The starting design was a 70-residue minibinder directed against a blue (type 1) copper domain-containing protein from Pleosporales.

Target sequence: MLRSILPFFVTAALGAVHTVEVGESGLVFEPQTLTAVPGDIVVFELYPSHNVVQGNYGSPCQSNDNGFYSGPFSNTNNGAKRFVINVTSNDPVYYYCSVQKHCENGMVGGINVPTSGQTIDAYKQAAASVQQSQTPSQLRGGQLLDESQVAALGGNATSSSASAS

Starting design: QREAFRALRRMLRRAFRRRLARMGGGDYSYEYYAAEQEYIKLENAIHKYEQNGISEAQYRELERRIEAFA

Backbone model:
């Protein structure tokens, strides 16, 4: 198939809308983990100065070459734009903030992360000994959308809010 | 103690917002970068005290640093 030059688009949710606060109350994702199914969307609300980068369990604080990255905080109009992804799989997703030492200080999160084995706590512990976090070169795997655009995506979806904090 | 860190973070974010608003329509990319680097240092300092505890003298010094950043 010839590769399309069409931009990546986030589609309206067929299921739940999950919201994750990124750095609102410190070097944390809130909630730290969530459960989602294909058709859901995840909305990352970014605070100064944080990002979200999809990683891999086995290499904490290093980016997944096929994963999402929200871009630098400066591209969010001081947080007015949210980074939004579609959930396309039930597989575990691990992610982190790559801003200076945030991942190494435990700023990690996940979607569908198991409660035993490759847990979020194990990922966080492994992150603590990483020497340098990796930041991808450009936004990928999602879109930066303003409040009204996000609301339009969730018009027919059941909202799901985190009970972190 | 928890309220103290919440207050510091709120103060820091307000300071950053004010600084960004003052940058105007010129070429401010360097100014943004410098402000962001100072913001990150202050945020990491708040985190470090939250982990280790904070004295009243340290709290006042951090307040002064945030006010100077604004």
């Amino acid at each position: 198939m010839l590769r399309s030059i069409l931009p990546f688009f986030v589609t309206a949710a067929l299921g739940a809308v999950h919201t994750v606060e990124v750095g609102e109350s410190g070097l944390v994702f809130e909630p730290q983990t969530l459960t989602a199914v294909p058709g859901d969307i995840v909305v990352f609300e970014l605070y100064p100065s944080h990002n979200v980068v999809q990683g891999n369990y086995g290499s904490p604080c290093q980016s997944n070459d096929n994963g999402f990255y929200s871009g630098p905080f400066s591209n969010t109009n001081n947080g007015a734009k949210r980074f939004v992804i579609n959930v396309t799989s039930n597989d575990p997703v691990y992610y982190y903030c790559s801003v200076q030492k945030h991942c190494e200080n435990g700023m990690v999160g996940g979607i569908n992360v198991p409660t035993s084995g490759q847990t979020i706590d194990a990922y966080k512990q492994a992150a603590a000994s990483v020497q340098q976090s990796q930041t991808p070169s450009q936004l990928r795997g999602g879109q930066l959308l303003d409040e009204s655009q996000v609301a339009a995506l969730g018009g027919n979806a059941t909202s799901s809010s985190a009970s972190a904090s | 103690q928890r309220e103290a860190f919440r207050a510091l973070r709120r103060m820091l974010r307000r300071a950053f917002r004010r600084r960004l608003a003052r940058m105007g329509g010129g070429d401010y990319s360097y100014e943004y970068y410098a402000a962001e680097q100072e913001y990150i240092k202050l945020e990491n300092a708040i985190h470090k005290y939250e982990q280790n505890g904070i004295s009243e003298a340290q709290y006042r010094e951090l307040e002064r640093r945030i006010e100077a950043f604004a």

The structures described here are models, and every gain, loss or lack of effect was estimated by computation, not measured.

The binder laid two helices across a site made mostly of loops. On helix 1, Arg9 rested against the target's Ser25 and Gly26, and Phe16 against Pro48. Between them, Arg13 lay along target Glu24 and Tyr47 and hydrogen-bonded to the backbone of Gly23 and Glu24.

On helix 2, Tyr32 met the target's Ser74, Glu36 hydrogen-bonded to Ser49, and Tyr39 lay on Pro48 while bonding to its backbone. Binder Ile40 covered target Ser49 and Val99. Further along the helix, Glu43 and Asn44 hydrogen-bonded to the target's His50 and His102, respectively, and Glu43 and His47 both touched its Leu27. This design served as the first lead.

## Design 1: Glu43Asp

Glu43Asp was predicted to impair binding severely. In the current lead, this helix 2 glutamate reached past target Leu27 to bond with His50, but the variant could not be placed reliably on the target. Aspartate keeps the charge and is one methylene shorter, so reach probably mattered here.

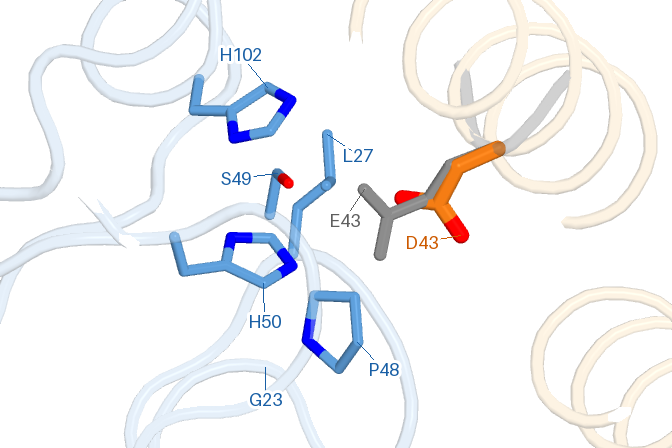
Glu43Asp overlaid on the lead's pose near target Leu27, His50 and His102, with the old side chain gray, the new one orange and target residues blue. Only one of the repeated predictions is pictured each time, with dashes for its possible hydrogen bonds; the text goes by what most predictions agree on, which may be fewer bonds.

## Design 2: Arg9Lys, Tyr32Ser and Glu36Ile

With Arg9Lys, Tyr32Ser and Glu36Ile together, predicted binding was far weaker, and no dependable pose emerged. Lysine resembles the arginine that lay on target Ser25 and Gly26. Serine, however, lacks the ring that met Ser74, and isoleucine cannot replace the glutamate's hydrogen bond to Ser49. Their separate effects remained unknown.

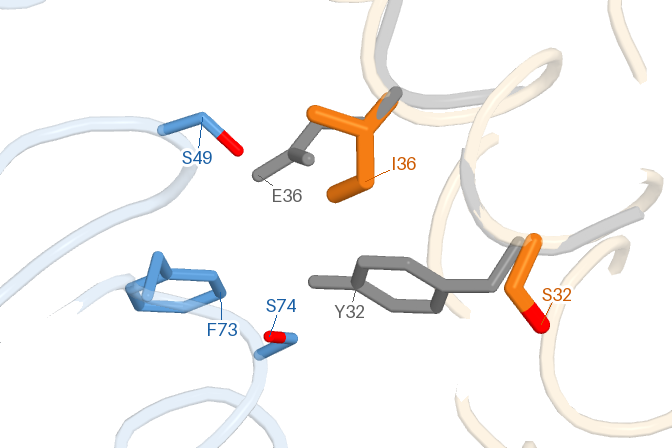
Glu36Ile and Tyr32Ser overlaid on the lead's pose, beside target Ser49, Phe73 and Ser74.

## Design 3: Phe16Tyr, Leu20Met and His47Ile

The combination of Phe16Tyr, Leu20Met and His47Ile was expected to hurt badly. The original residues had contacted target Pro48, Asn78 (only faintly) and Leu27, respectively. The mutations added a hydroxyl to a nonpolar ring, made one side chain more flexible and replaced a flat imidazole with a branched group. With no credible complex to inspect, none could be singled out.

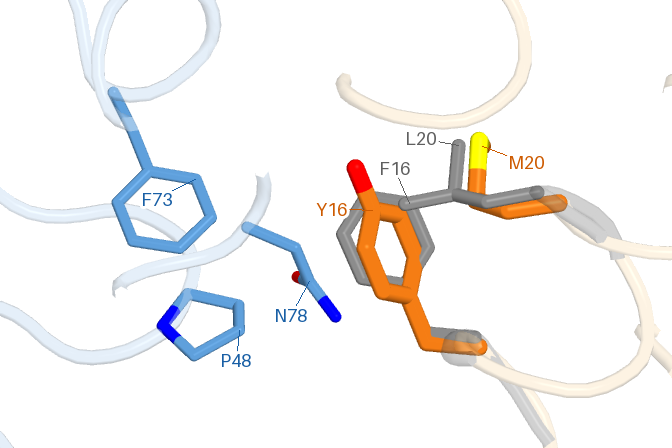
Phe16Tyr and Leu20Met overlaid on the lead's pose, near target Pro48, Phe73 and Asn78.

## Design 4: Arg9Lys, Arg13Phe and Glu43Asp

Arg9Lys, Arg13Phe and Glu43Asp gave much weaker predicted binding and an uncertain placement. Phenylalanine cannot make the bonds that Arg13 formed with the backbone of target Gly23 and Glu24. Yet Glu43Asp had been highly damaging alone, so this result said little about the helix 1 mutations.

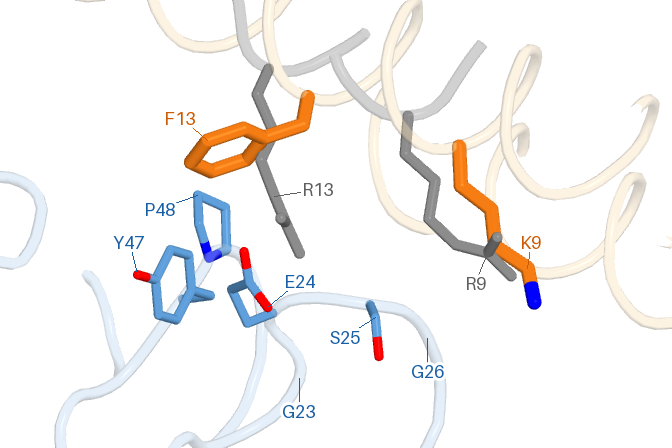
Arg13Phe and Arg9Lys beside target Gly23 to Gly26, Tyr47 and Pro48.

## Design 5: Arg13Tyr

Arg13Tyr was predicted to impair binding. The new ring lay against target Tyr47 and Pro48, but the arginine's backbone hydrogen bonds and its packing on Glu24 were gone. A rigid aromatic group apparently served one side of this patch at the expense of the other.

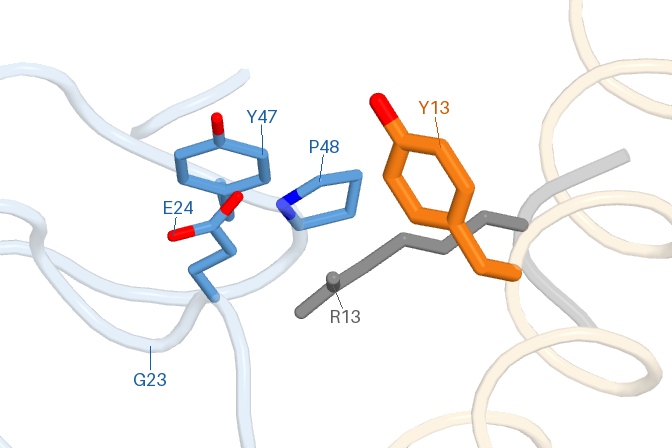
Arg13Tyr among target Gly23, Glu24, Tyr47 and Pro48.

## Design 6: Arg13Leu, Tyr39Val and His47Leu

Predicted binding fell sharply with Arg13Leu, Tyr39Val and His47Leu, and the binder found no convincing position. Aliphatic side chains had replaced the groups that bonded to the target backbone at Gly23, Glu24 and Pro48, as well as the ring against Leu27. Valine is also much shorter than tyrosine, although the loss could not be assigned to one mutation.

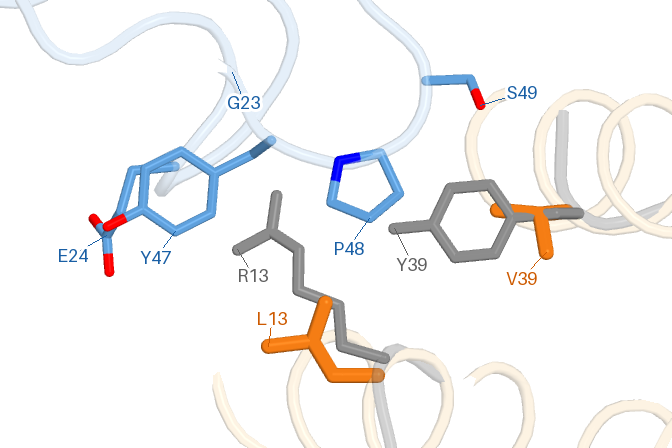
Arg13Leu and Tyr39Val overlaid on the lead's pose, near target Gly23, Glu24 and Tyr47 to Ser49.

## Design 7: Arg9Tyr

Arg9Tyr was predicted to improve binding, and this design became the current lead. The tyrosine covered the same target residues as the arginine, Ser25 and Gly26. Glycine leaves the loop backbone exposed, and a flat ring may lie on it better than a flexible, charged chain does. The gain came even though binder Arg13 lost its bond to target Gly23.

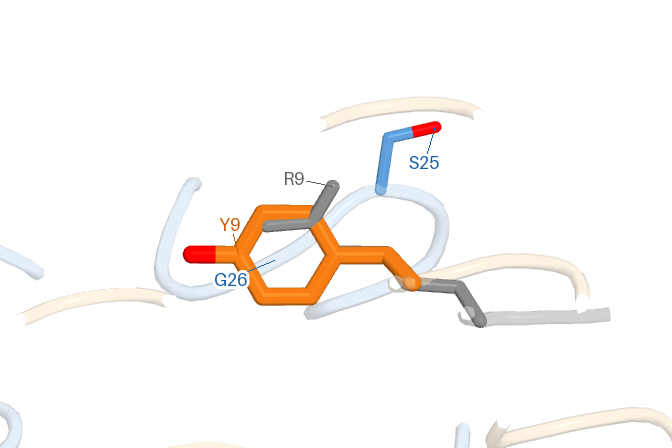
Arg9Tyr against target Ser25 and Gly26.

## Design 8: Arg13His

Arg13His was expected to hurt relative to the new lead, in which Arg13 bonded to the backbone of target Glu24 and rested on Tyr47 and Pro48. Histidine bonded to the Gly23 backbone instead and touched Glu24 and Tyr47, but not Pro48. On helix 2, Ile40 lost target Val99 and Asn44 lost its bond to His102, suggesting that the mutation had disturbed the wider fit.

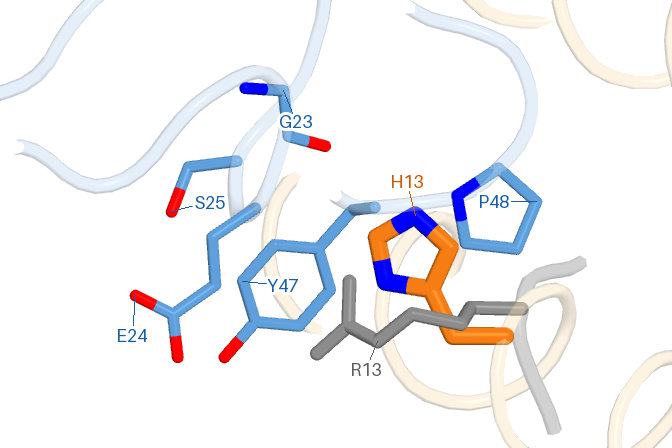
Arg13His beside target Gly23 to Ser25, Tyr47 and Pro48.

## Design 9: Glu43Phe

For Glu43Phe, predicted binding was weaker. The ring contacted target Gly26, Leu27 and His50, and binder Tyr39 gained contact with Ser49, but the hydrogen bond to His50 disappeared. Extra packing apparently did not replace it. Together with the aspartate result, this suggested that the position needed both length and a hydrogen-bonding tip.

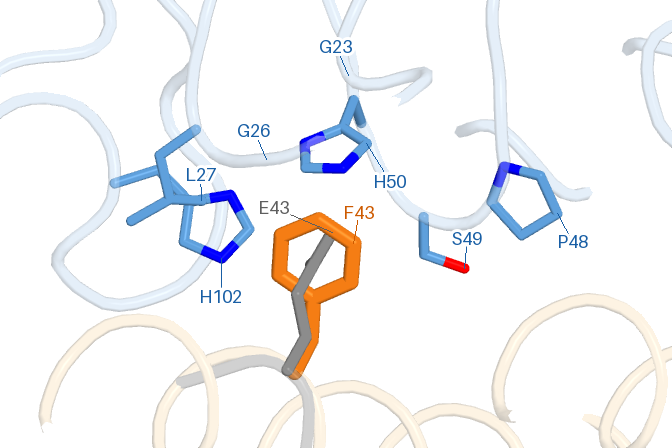
Glu43Phe near target Gly26, Leu27, His50 and His102.

## Design 10: Gly26Ala, Glu43Asp and Gln51Arg

Gly26Ala, Glu43Asp and Gln51Arg were together predicted to impair binding greatly, and the complex was poorly defined. Neither the binder's Gly26, in a loop, nor its Gln51, on helix 2, had steadily contacted the target. Shortening the side chain that reached target His50 could again account for the result.

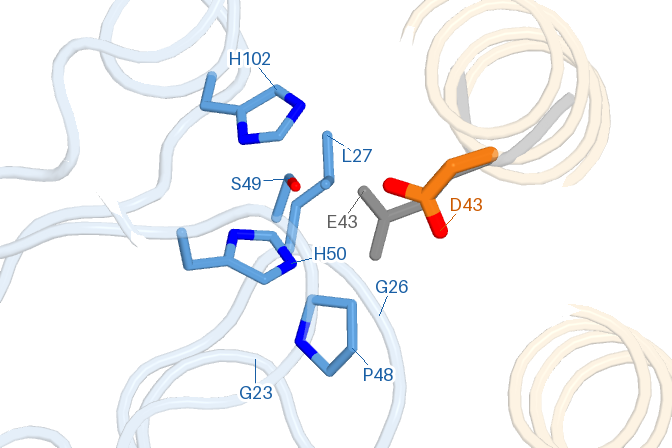
Glu43Asp overlaid on the lead's pose, near target Leu27, His50 and His102.

## Design 11: Arg13Tyr, Tyr28Ser and Ile40Ser

A design carrying Arg13Tyr, Tyr28Ser and Ile40Ser was expected to bind far more weakly, and it had no reliable pose. Arg13Tyr had already been unfavorable in the starting design, while the binder's loop residue Tyr28 made no lasting target contact. Serine at position 40 removed the nonpolar bulk over target Ser49 and Val99, a plausible further cost that was not tested alone.

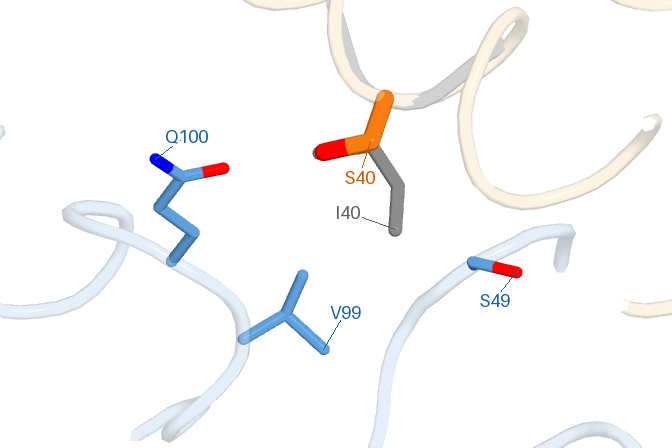
Ile40Ser overlaid on the lead's pose, beside target Ser49, Val99 and Gln100.

## Design 12: Gln51Tyr

Gln51Tyr left predicted binding essentially unchanged and was not carried forward. Neither side chain at this helix 2 position stayed in contact with the target, so the added ring seemed to have nothing to rest on.

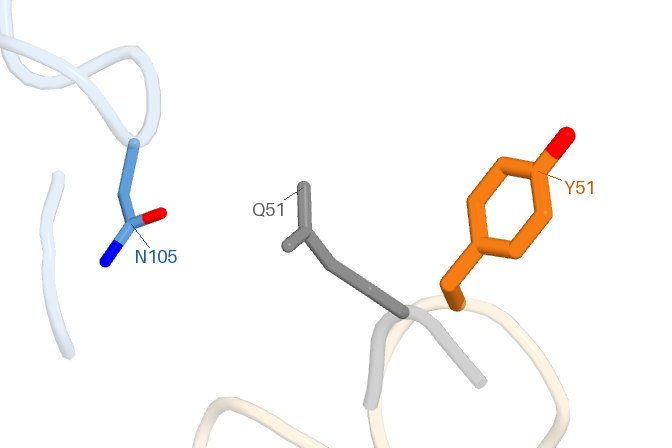
Gln51Tyr shown with target Asn105.

## Design 13: Tyr39Arg

Tyr39Arg was predicted to impair binding drastically. The tyrosine had both lain on target Pro48 and bonded to its backbone, whereas the variant could not be positioned with any certainty. Arginine can donate hydrogen bonds, but it adds charge and lacks the aromatic face that probably suited the proline ring.

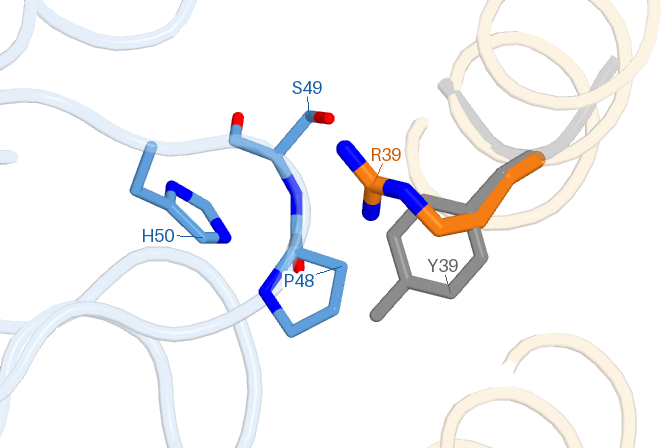
Tyr39Arg overlaid on the lead's pose, beside target Pro48, Ser49 and His50.

## Design 14: Arg13Ile

Predicted binding was stronger with Arg13Ile, which joined Arg9Tyr in the current lead. Isoleucine gave up the hydrogen bond to the backbone of target Glu24 but nestled against Glu24, Tyr47 and Pro48 together. Tyrosine had missed Glu24 and histidine had missed Pro48, so a compact, branched group appeared to fit this patch better than a ring.

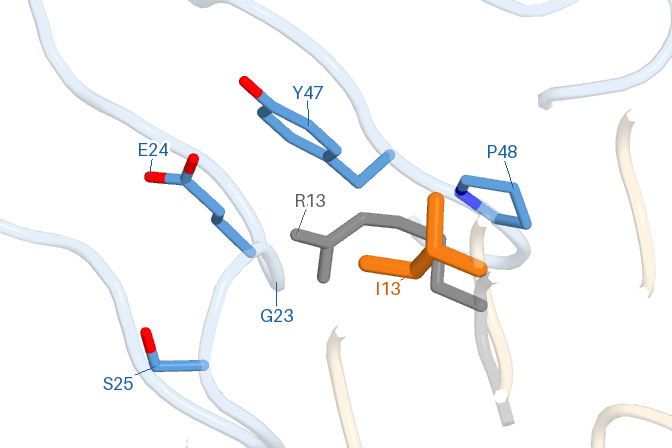
Arg13Ile among target Gly23 to Ser25, Tyr47 and Pro48.

## Design 15: Glu36Asp, Tyr39Ala and Ile54Leu

Glu36Asp, Tyr39Ala and Ile54Leu were expected to hurt considerably. Asp36 kept the hydrogen bond to target Ser49 but no longer packed against it, and Ala39 lost the hold on Pro48 entirely. Binder loop position 54 remained out of contact. New interactions of binder Arg17 with target Asn78, and of Tyr32 with the Ser74 backbone, did not compensate. Given design 13, removal of the tyrosine was the likeliest cause, though it was not isolated.

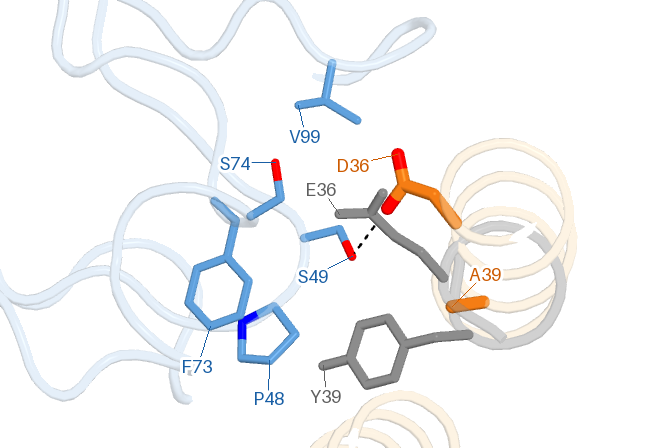
Glu36Asp and Tyr39Ala near target Pro48, Ser49, Phe73, Ser74 and Val99.

## Design 16: Arg2Lys, Tyr30Ala and Asn44Leu

Together, Arg2Lys, Tyr30Ala and Asn44Leu were predicted to improve binding, and all three entered the current lead. Binder positions 2 and 30 made no sustained target contact before or after. Asn44 had been hydrogen-bonded to target Gln100 and His102, whereas leucine only grazed these residues, Leu27 and Asn105. Elsewhere, binder Arg17 gained contact with target Asn78, and Tyr39 with Ser49.

These contacts did not clearly explain the gain. Alanine and leucine both favor helices and may have steadied helix 2, but no mutation could be credited individually.

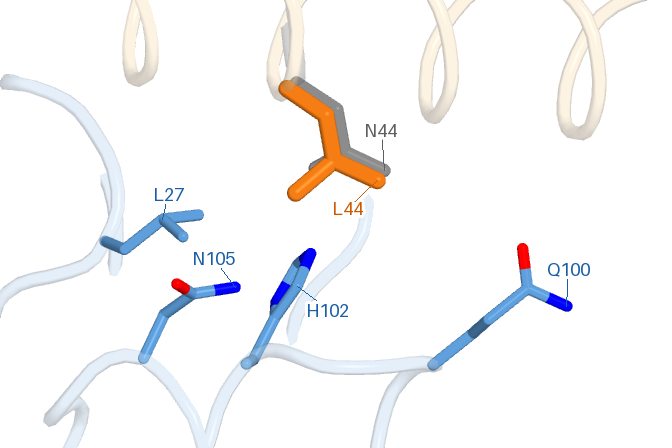
Asn44Leu beside target Leu27, Gln100, His102 and Asn105.

## Design 17: Arg17Leu

Arg17Leu made little difference to predicted binding and was not retained. This helix 1 position exchanged contact with target Asn78 for packing on the nonpolar Pro48 and Phe73. On helix 2, Glu43 gained a bond to target His102 and Leu44 met Lys101, while Ile40 lost Ser49. The gains and losses seemed to cancel.

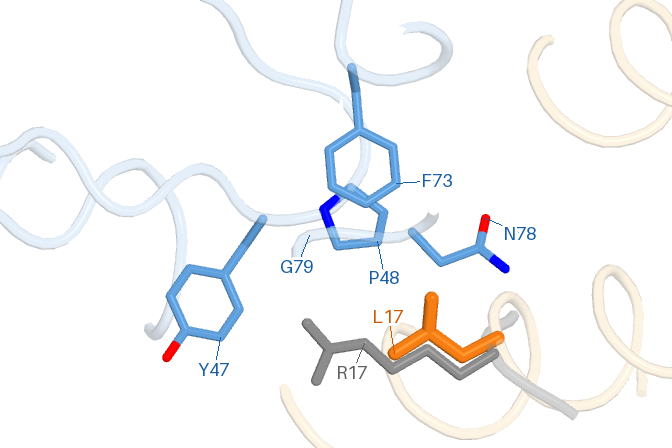
Arg17Leu near target Tyr47, Pro48, Phe73, Asn78 and Gly79.

## Design 18: Leu20Val

With Leu20Val, predicted binding stayed about level, and the current lead was kept. The shorter helix 1 side chain only brushed target Asn78, on which leucine had rested, and binder Arg17 also lost contact with that residue. This edge of the interface therefore seemed to contribute little.

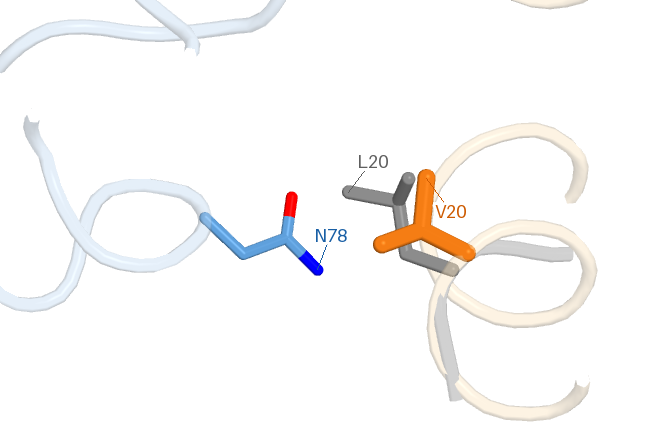
Leu20Val beside target Asn78.

## The final design and the target's preferences

The best design overall was design 16, which carried Arg2Lys, Arg9Tyr, Arg13Ile, Tyr30Ala and Asn44Leu.

Final design: QKEAFRALYRMLIRAFRRRLARMGGGDYSAEYYAAEQEYIKLELAIHKYEQNGISEAQYRELERRIEAFA

Its predicted binding was far stronger than that of the starting design. The interface was modelled with confidence and included a salt bridge between binder Arg6 and target Glu30.

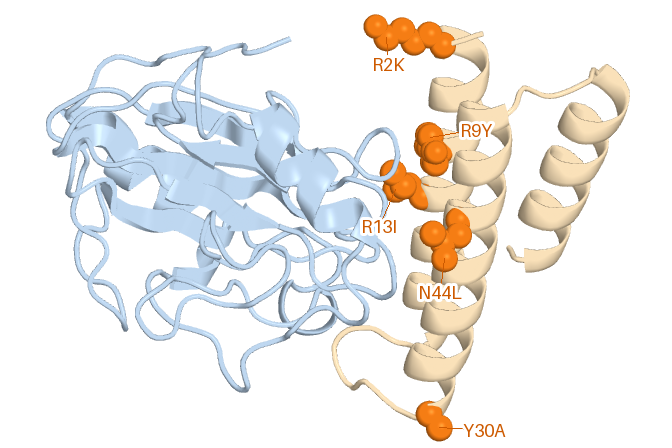
The final complex, with the target pale blue, the binder pale orange and the side chains that differ from the start shown as orange spheres.

On helix 1, the predictions favored shape-matched packing: a tyrosine ring at position 9 over target Ser25 and Gly26, and isoleucine at position 13 against Glu24, Tyr47 and Pro48. On helix 2, they favored side chains that both packed and hydrogen-bonded, namely Tyr39 at target Pro48 and Glu43 at Leu27 and His50.

The predictions also favored leaving binder Phe16, Tyr32, Glu36, Ile40 and His47 in place, although these were changed only in combinations. Binder positions 17, 20 and 51 tolerated the single substitutions tried, and the hydrogen bonds of Asn44 appeared dispensable. The changes to avoid, by these estimates, were tyrosine or histidine at position 13, loss of the tyrosine at position 39, and either shortening Glu43 or replacing its carboxylate with a nonpolar ring.